# Side-chain preferences of a minibinder against a Roadblock/LAMTOR2 domain

## The starting design and its pose

The starting design is a helical minibinder of 91 residues that lies across the strands and an adjoining helix of its target, a Roadblock/LAMTOR2 domain-containing protein from Nymphalinae. Nothing here rests on measurement, as all structures and outcomes are computed.

Target sequence: METYKKRIFKKDIPTEFDESTFNTINRIEENSNVIGLMHFRDGFVQLSTAPEAMTQTLTNKLPALTSAFQWSVGEIDILDELVAYRIVTNTIEIMAVANKEFTSCVVHKSSKRREKKS

Starting binder sequence: MSRFDDDEDDFFEDDRWGRREVRILLDLFASFLSQFARERIRAGSGDAEEIRRRAERRLERAARAMGFEDPEEIEEMKEELDRKMARIMRQ

Helix 2 of the binder supplies most of the interface. Its Leu25 rests on the target's strands around Met95 and Val106, while its Leu28 and Phe32 reach a surface that includes target Phe17, Leu37, His39 and Leu47. At the margins, binder Asp27 and Glu39 form salt bridges with target Arg27 and Arg41, respectively. Helix 3 adds contacts around target Val83 and Glu101. Each round alters the best design so far, called the parent.

## The polar margins of helix 2

Round 1 changes Gln35 to Tyr, and the variant is predicted to bind more weakly than the parent. The glutamine lies against target Phe17 and hydrogen bonds to the target's Thr21 and the backbone of its Glu16 and Asp18. A bulky ring may be unable to reproduce these bonds, but the variant cannot be placed reliably, so its contacts are unknown.

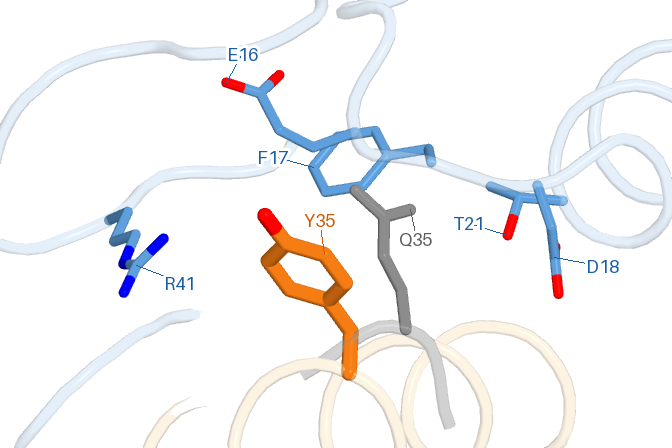
Gln35 to Tyr near target Glu16, Phe17, Asp18 and Thr21, with the old side chain gray, the new one orange and target residues blue. These views use one predicted model apiece and draw its polar contacts as dashes; the description keeps to bonds found in a majority of the models.

Round 2 changes Ile24 to Asp, and the predicted outlook for binding is positive. The aspartate keeps the isoleucine's contact with target Ile28 and adds a salt bridge to target Arg27, a plausible source of the gain. The pose also shifts, bringing binder Trp17 against target Val106 and His108. This variant becomes the parent.

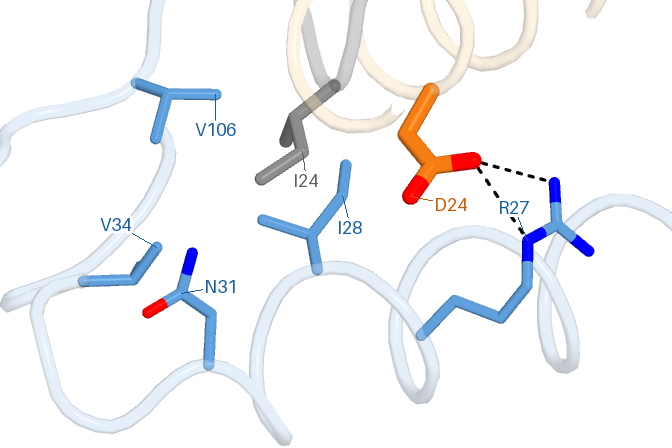
Ile24 to Asp, with target Arg27, Ile28 and Asn31.

When round 3 introduces Asp24 to Trp and Ala65 to Gly, the computed verdict is impaired binding. Tryptophan leans on target Arg27 and Ile28 but cannot form the salt bridge, and glycine gives up most of the alanine's contact with target Val83. Either loss could be responsible.

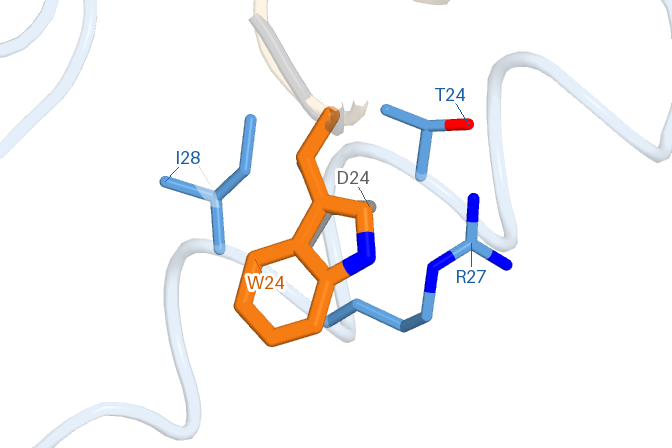
Asp24 to Trp, with target Thr24, Arg27 and Ile28.

## The surface around target Phe102

The variant of round 4, Phe12 to Ile with Leu33 to Ser, shows essentially unchanged binding in the prediction. Position 12 lies in a loop with no lasting target contact in either form. Serine only grazes target Phe102, where leucine rests against it, which suggests that this contact contributes little. The parent is retained.

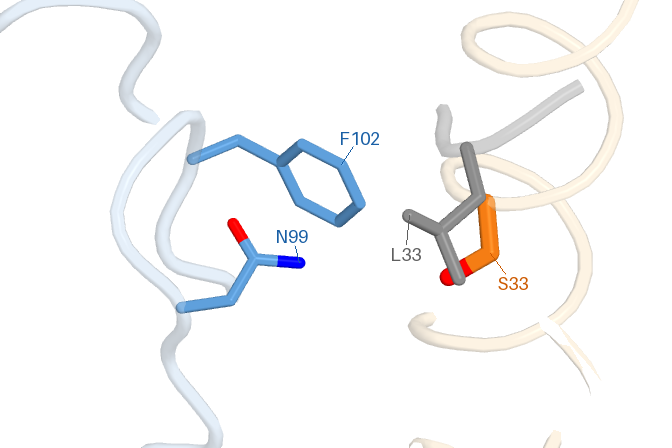
Leu33 to Ser, with target Asn99 and Phe102.

In round 5, Phe32 to Leu and Leu33 to Phe together decrease the binder's predicted affinity. Position 32 keeps target His39 but exchanges target Leu47 for Phe17, while the new ring at 33 only skims target Asn99 and Phe102. A poorer fit at 32 is plausible, although the two changes are not separated.

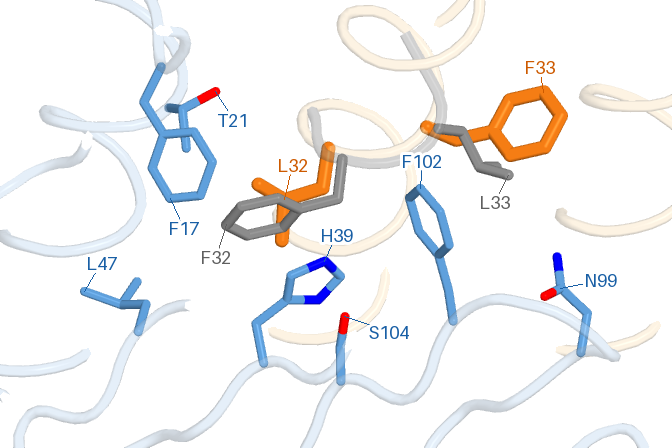
Phe32 to Leu and Leu33 to Phe, with target Phe17, His39, Leu47 and Phe102.

## The periphery and the charged rim

Applied to the parent in round 6, Lys84 to Arg is predicted to be neutral for binding and is not kept. From helix 4, lysine brushes target Asp18 and Ser20, and arginine brushes target Ser20 and Thr24. The charge is conserved and the contact remains marginal.

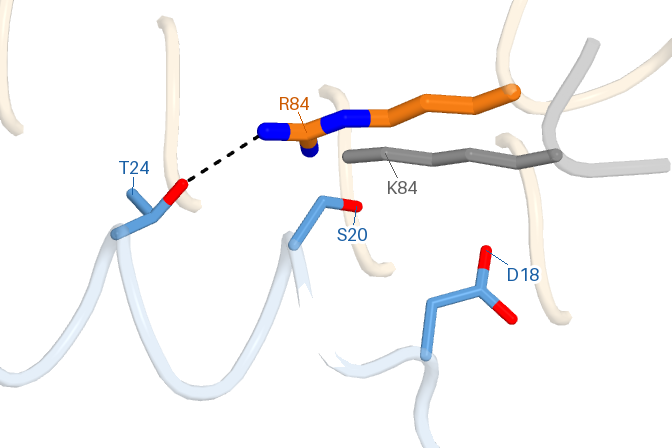
Lys84 to Arg, with target Asp18, Ser20 and Thr24.

Round 7 combines Arg16 to Met with Leu26 to Phe, and the variant is expected to bind more weakly than the parent. Methionine trades a salt bridge with target Glu93 for contact with target Ser111, and position 26 loses its faint contact with target Val97. The missing charge pair may be the larger cost, though neither change is tested alone.

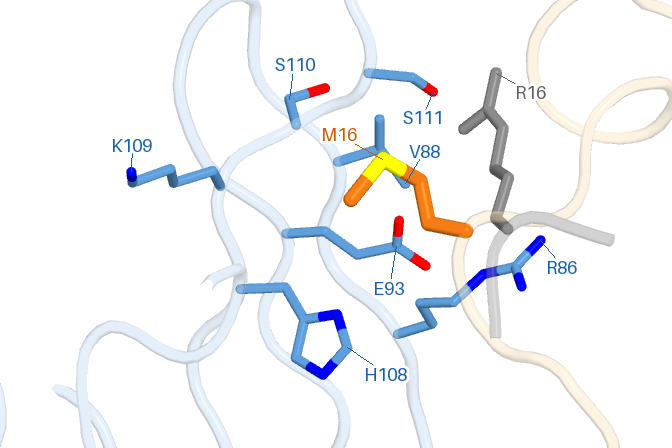
Arg16 to Met, with target Arg86, Glu93 and Ser111.

For Asp14 to Glu in round 8, the modelled outlook is neutral. Neither acid, early in helix 2, engages the target consistently in this parent, and the aspartate stays.

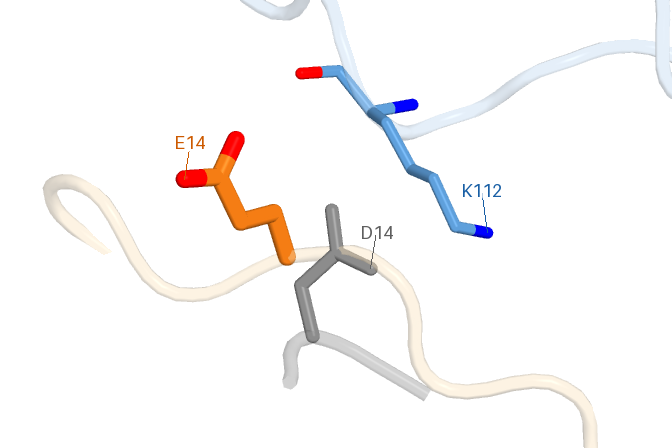
Asp14 to Glu near target Lys112, with the old binder laid onto the new pose.

If Phe29 to Pro and Glu39 to Ala are introduced, as in round 9, binding is predicted to suffer. Proline retains the ring's contacts with target Val97, Phe102 and Ser104, but it lacks the amide hydrogen needed within a helix and may distort helix 2. Alanine removes the salt bridge to target Arg41, and the bridge from binder Asp27 to target Arg27 also disappears.

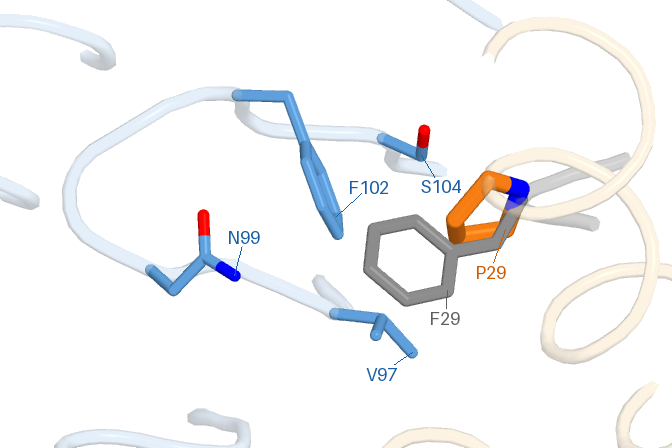
Phe29 to Pro, with target Val97, Phe102 and Ser104.

The Arg3 to Pro variant of round 10 shows about the same computed binding and is not adopted. Both residues sit in a loop near the binder's amino terminus, clear of the target.

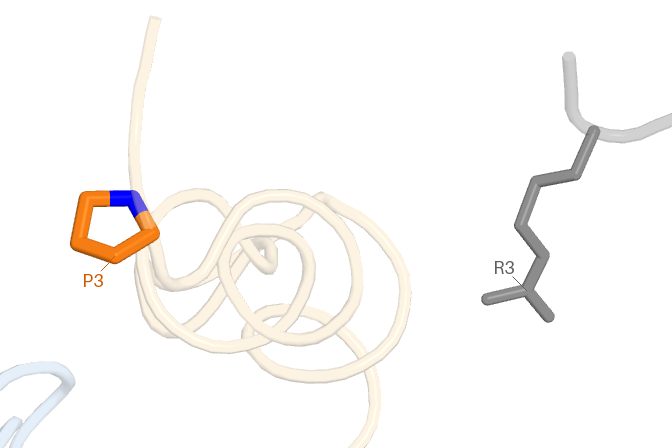
Arg3 to Pro, with the old binder laid onto the new pose and no target residue near enough to draw.

In round 11, Leu26 to Val, Glu39 to His and Lys84 to Ala jointly lower the predicted affinity. None of the new residues holds a target contact. Positions 26 and 84 have little to lose, whereas position 39 forfeits its salt bridge with target Arg41, which also parts from binder Phe36. As in round 9, this suggests a role for the acid without isolating it.

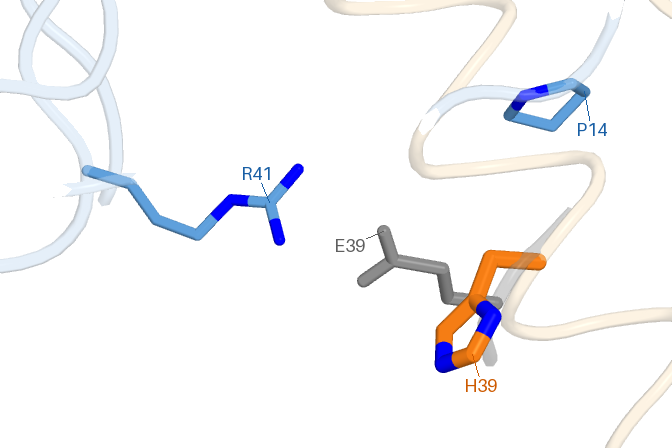
Glu39 to His, with target Pro14 and Arg41.

## The central face of helix 2

Applied together in round 12, Glu21 to Ile, Leu28 to Phe and Phe32 to Met strongly favor predicted binding. Isoleucine replaces a hydrogen bond to target Asn31 with packing against the target's Asn31, Val34, Met95, Val106 and His108. Where leucine meets target Ile28 and Leu37, the new ring at 28 spans the target's Phe17, Thr21, Ile25, Leu37, His39, Leu47 and Ser104. Methionine keeps target His39, cedes target Leu47 to that ring and reaches target Phe17 and Phe102.

The pose shifts, and the gain probably reflects fuller burial of nonpolar surface, although no single change can be credited. All three pass into the new parent.

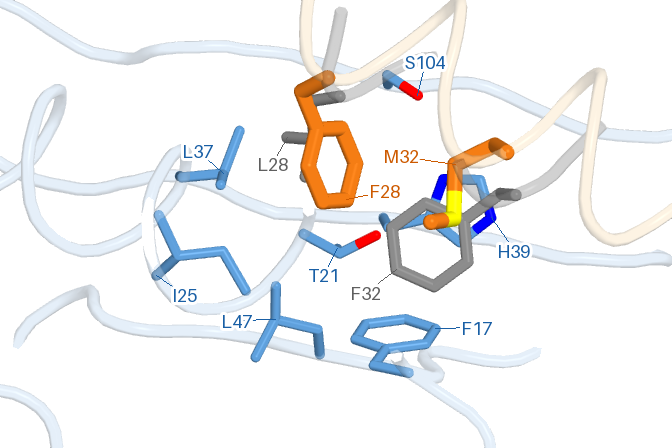
Leu28 to Phe and Phe32 to Met, with target Phe17, Ile25, Leu37, His39 and Leu47.

Round 13 changes Leu25 to Asn, and the variant is expected to bind far more weakly than the parent. Leucine covers the target's Met95, Val97, Ser104, Cys105 and Val106. Asparagine keeps only Met95 and Val106 of these, and binder Ile21 loses much of its packing too. A new hydrogen bond to the backbone of target Met95 apparently cannot repay the cost of burying a polar amide.

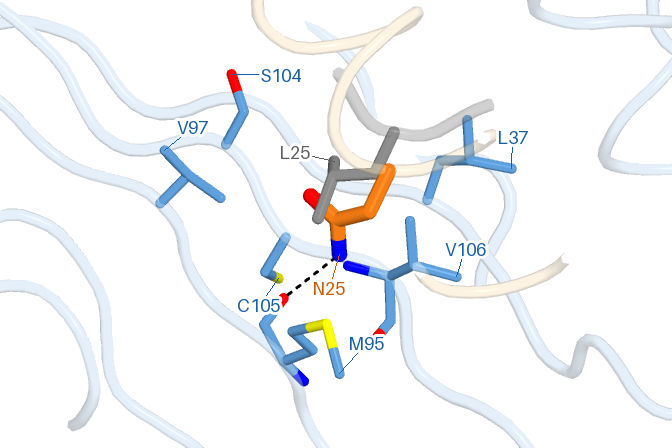
Leu25 to Asn, with target Met95, Val97, Ser104 and Val106.

Round 14 pairs Asp24 to Thr with Gln91 to Tyr, and the predicted outlook is negative. Threonine still meets target Ile28 but loses the salt bridge to target Arg27. Since the binder's terminal residue makes no stable contact in either form, the lost charge is the likelier cause.

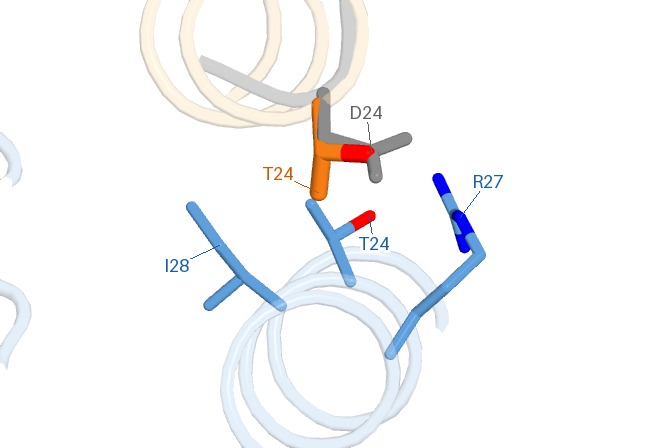
Asp24 to Thr, with target Thr24, Arg27 and Ile28.

With Gly18 to Arg and Phe29 to Val in round 15, the computed verdict is improved binding. Where glycine offers no lasting contact, arginine forms a salt bridge with target Glu93 and lies along target Met95, despite the like charge of target Arg86 nearby. It may also steady the helix. Valine preserves the ring's contacts with target Val97 and Phe102, and binder Arg40 gains a bridge to target Glu101. Both changes are carried forward, their separate shares unknown.

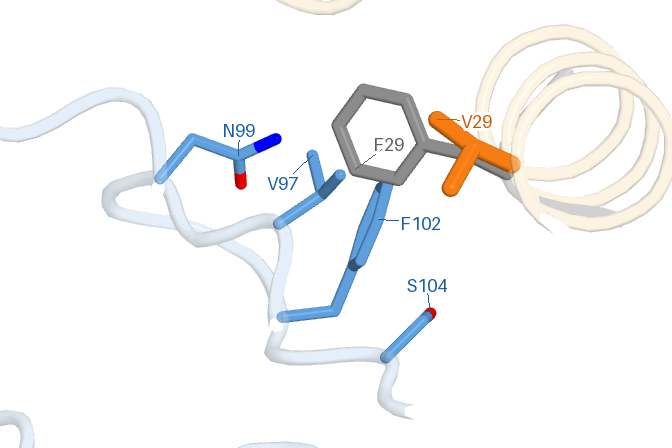
Phe29 to Val, with target Val97 and Phe102.

The variant of round 16, with Ser2 to Ala, Met32 to Ser and Ala65 to Glu, shows poorer modelled binding. Position 2 remains disengaged, and position 65 still touches target Val83. The short, polar serine at 32 keeps target Phe102 but loses target Phe17 and His39, the most evident candidate for the decline.

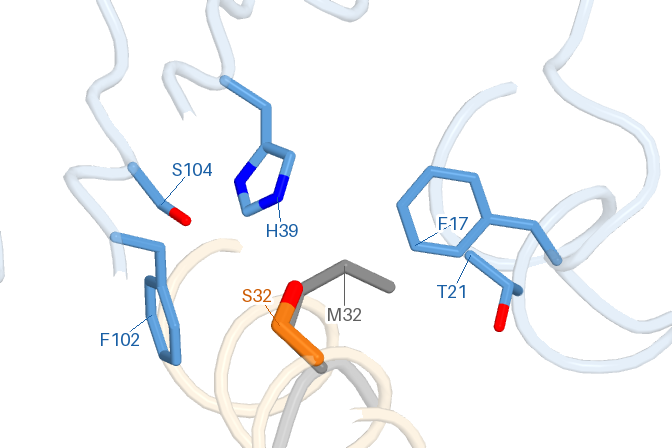
Met32 to Ser, with target Phe17, His39 and Phe102.

## The flanks of the central face

In round 17, Trp17 to Arg does not appreciably alter the predicted affinity, and the parent stands. Tryptophan lies against target Asn33, His108 and Arg114, whereas arginine scarcely reaches the first of them. The contacts do not explain why this loss costs so little.

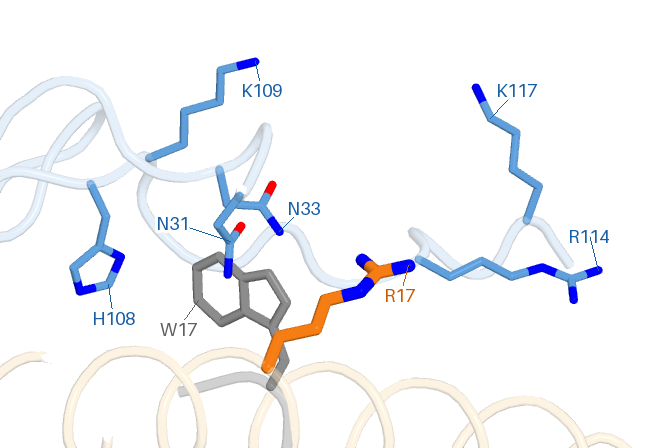
Trp17 to Arg, with target Asn33, His108 and Arg114.

Applied alone in round 18, Met32 to Leu disfavors predicted binding. Both side chains meet target Phe17, His39 and Phe102, so the contacts offer no explanation. The flexible, unbranched methionine may simply fit this space better.

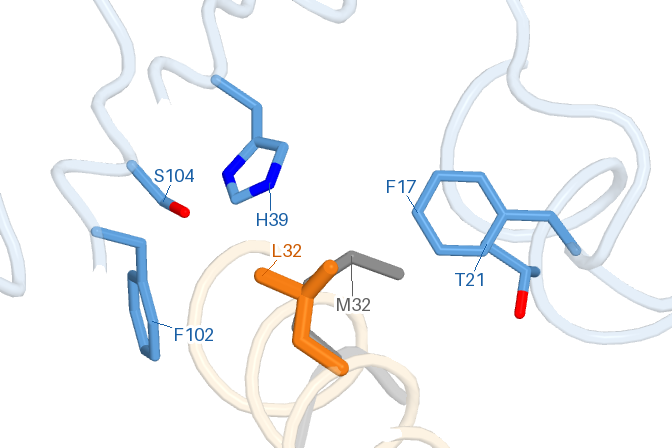
Met32 to Leu, with target Phe17, His39 and Phe102.

Round 19 combines Asp15 to Ala with Phe36 to Val, and binding is expected to be on par with the parent. Position 15 has no persistent partner either way. Position 36 keeps target Glu101 and exchanges target Arg41 for Phe102, while binder Arg58 loses its bridge to target Glu101 at no evident net cost. Neither change is kept.

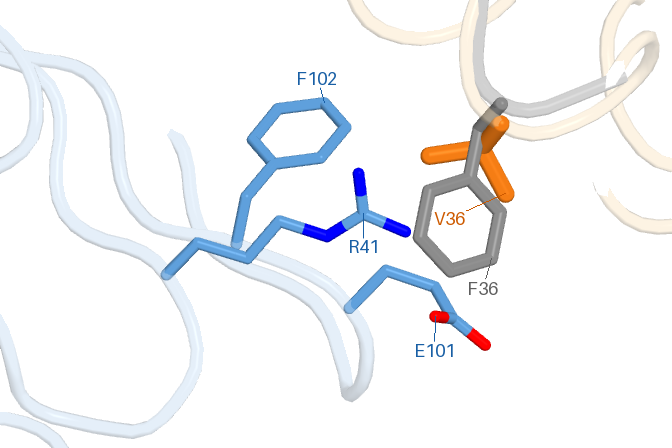
Phe36 to Val, with target Arg41, Glu101 and Phe102.

## The interface as a whole

The best design is the one from round 15, which is predicted to bind far better than the start and has a confidently modelled interface. It carries Gly18 to Arg, Glu21 to Ile, Ile24 to Asp, Leu28 to Phe, Phe29 to Val and Phe32 to Met, all on helix 2.

Final binder sequence: MSRFDDDEDDFFEDDRWRRRIVRDLLDFVASMLSQFARERIRAGSGDAEEIRRRAERRLERAARAMGFEDPEEIEEMKEELDRKMARIMRQ

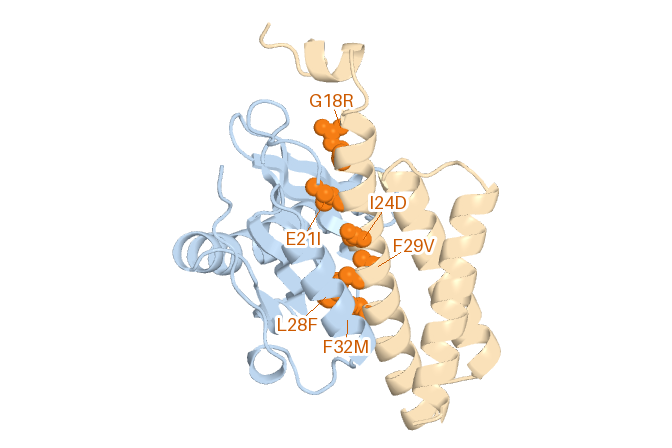
The final complex, with the target pale blue, the binder pale orange and the side chains that differ from the start as orange spheres.

The predictions favor a helix with a continuous nonpolar face. Binder Leu25 has the clearest individual support, lying with Ile21 over target Met95 and Val106. Further along, the favored combination is an aromatic ring at binder position 28, reaching target Leu37 and Leu47, and a methionine at 32 beside target Phe17 and His39. Valine suffices at 29.

Around this face, the predictions favor complementary charges, most clearly an aspartate at binder position 24 opposite target Arg27. Combined changes also support an acid at 39 for target Arg41 and arginine at 16 or 18 for target Glu93. Binder positions 17, 33 and 36 each tolerate a substitution, as do the loop positions 3 and 12. The predictions argue against a polar residue at 25, leucine at 32 and tyrosine in place of the hydrogen-bonding Gln35, and, less directly, against serine at 32, proline within helix 2 and removal of the acids that face the target's arginines.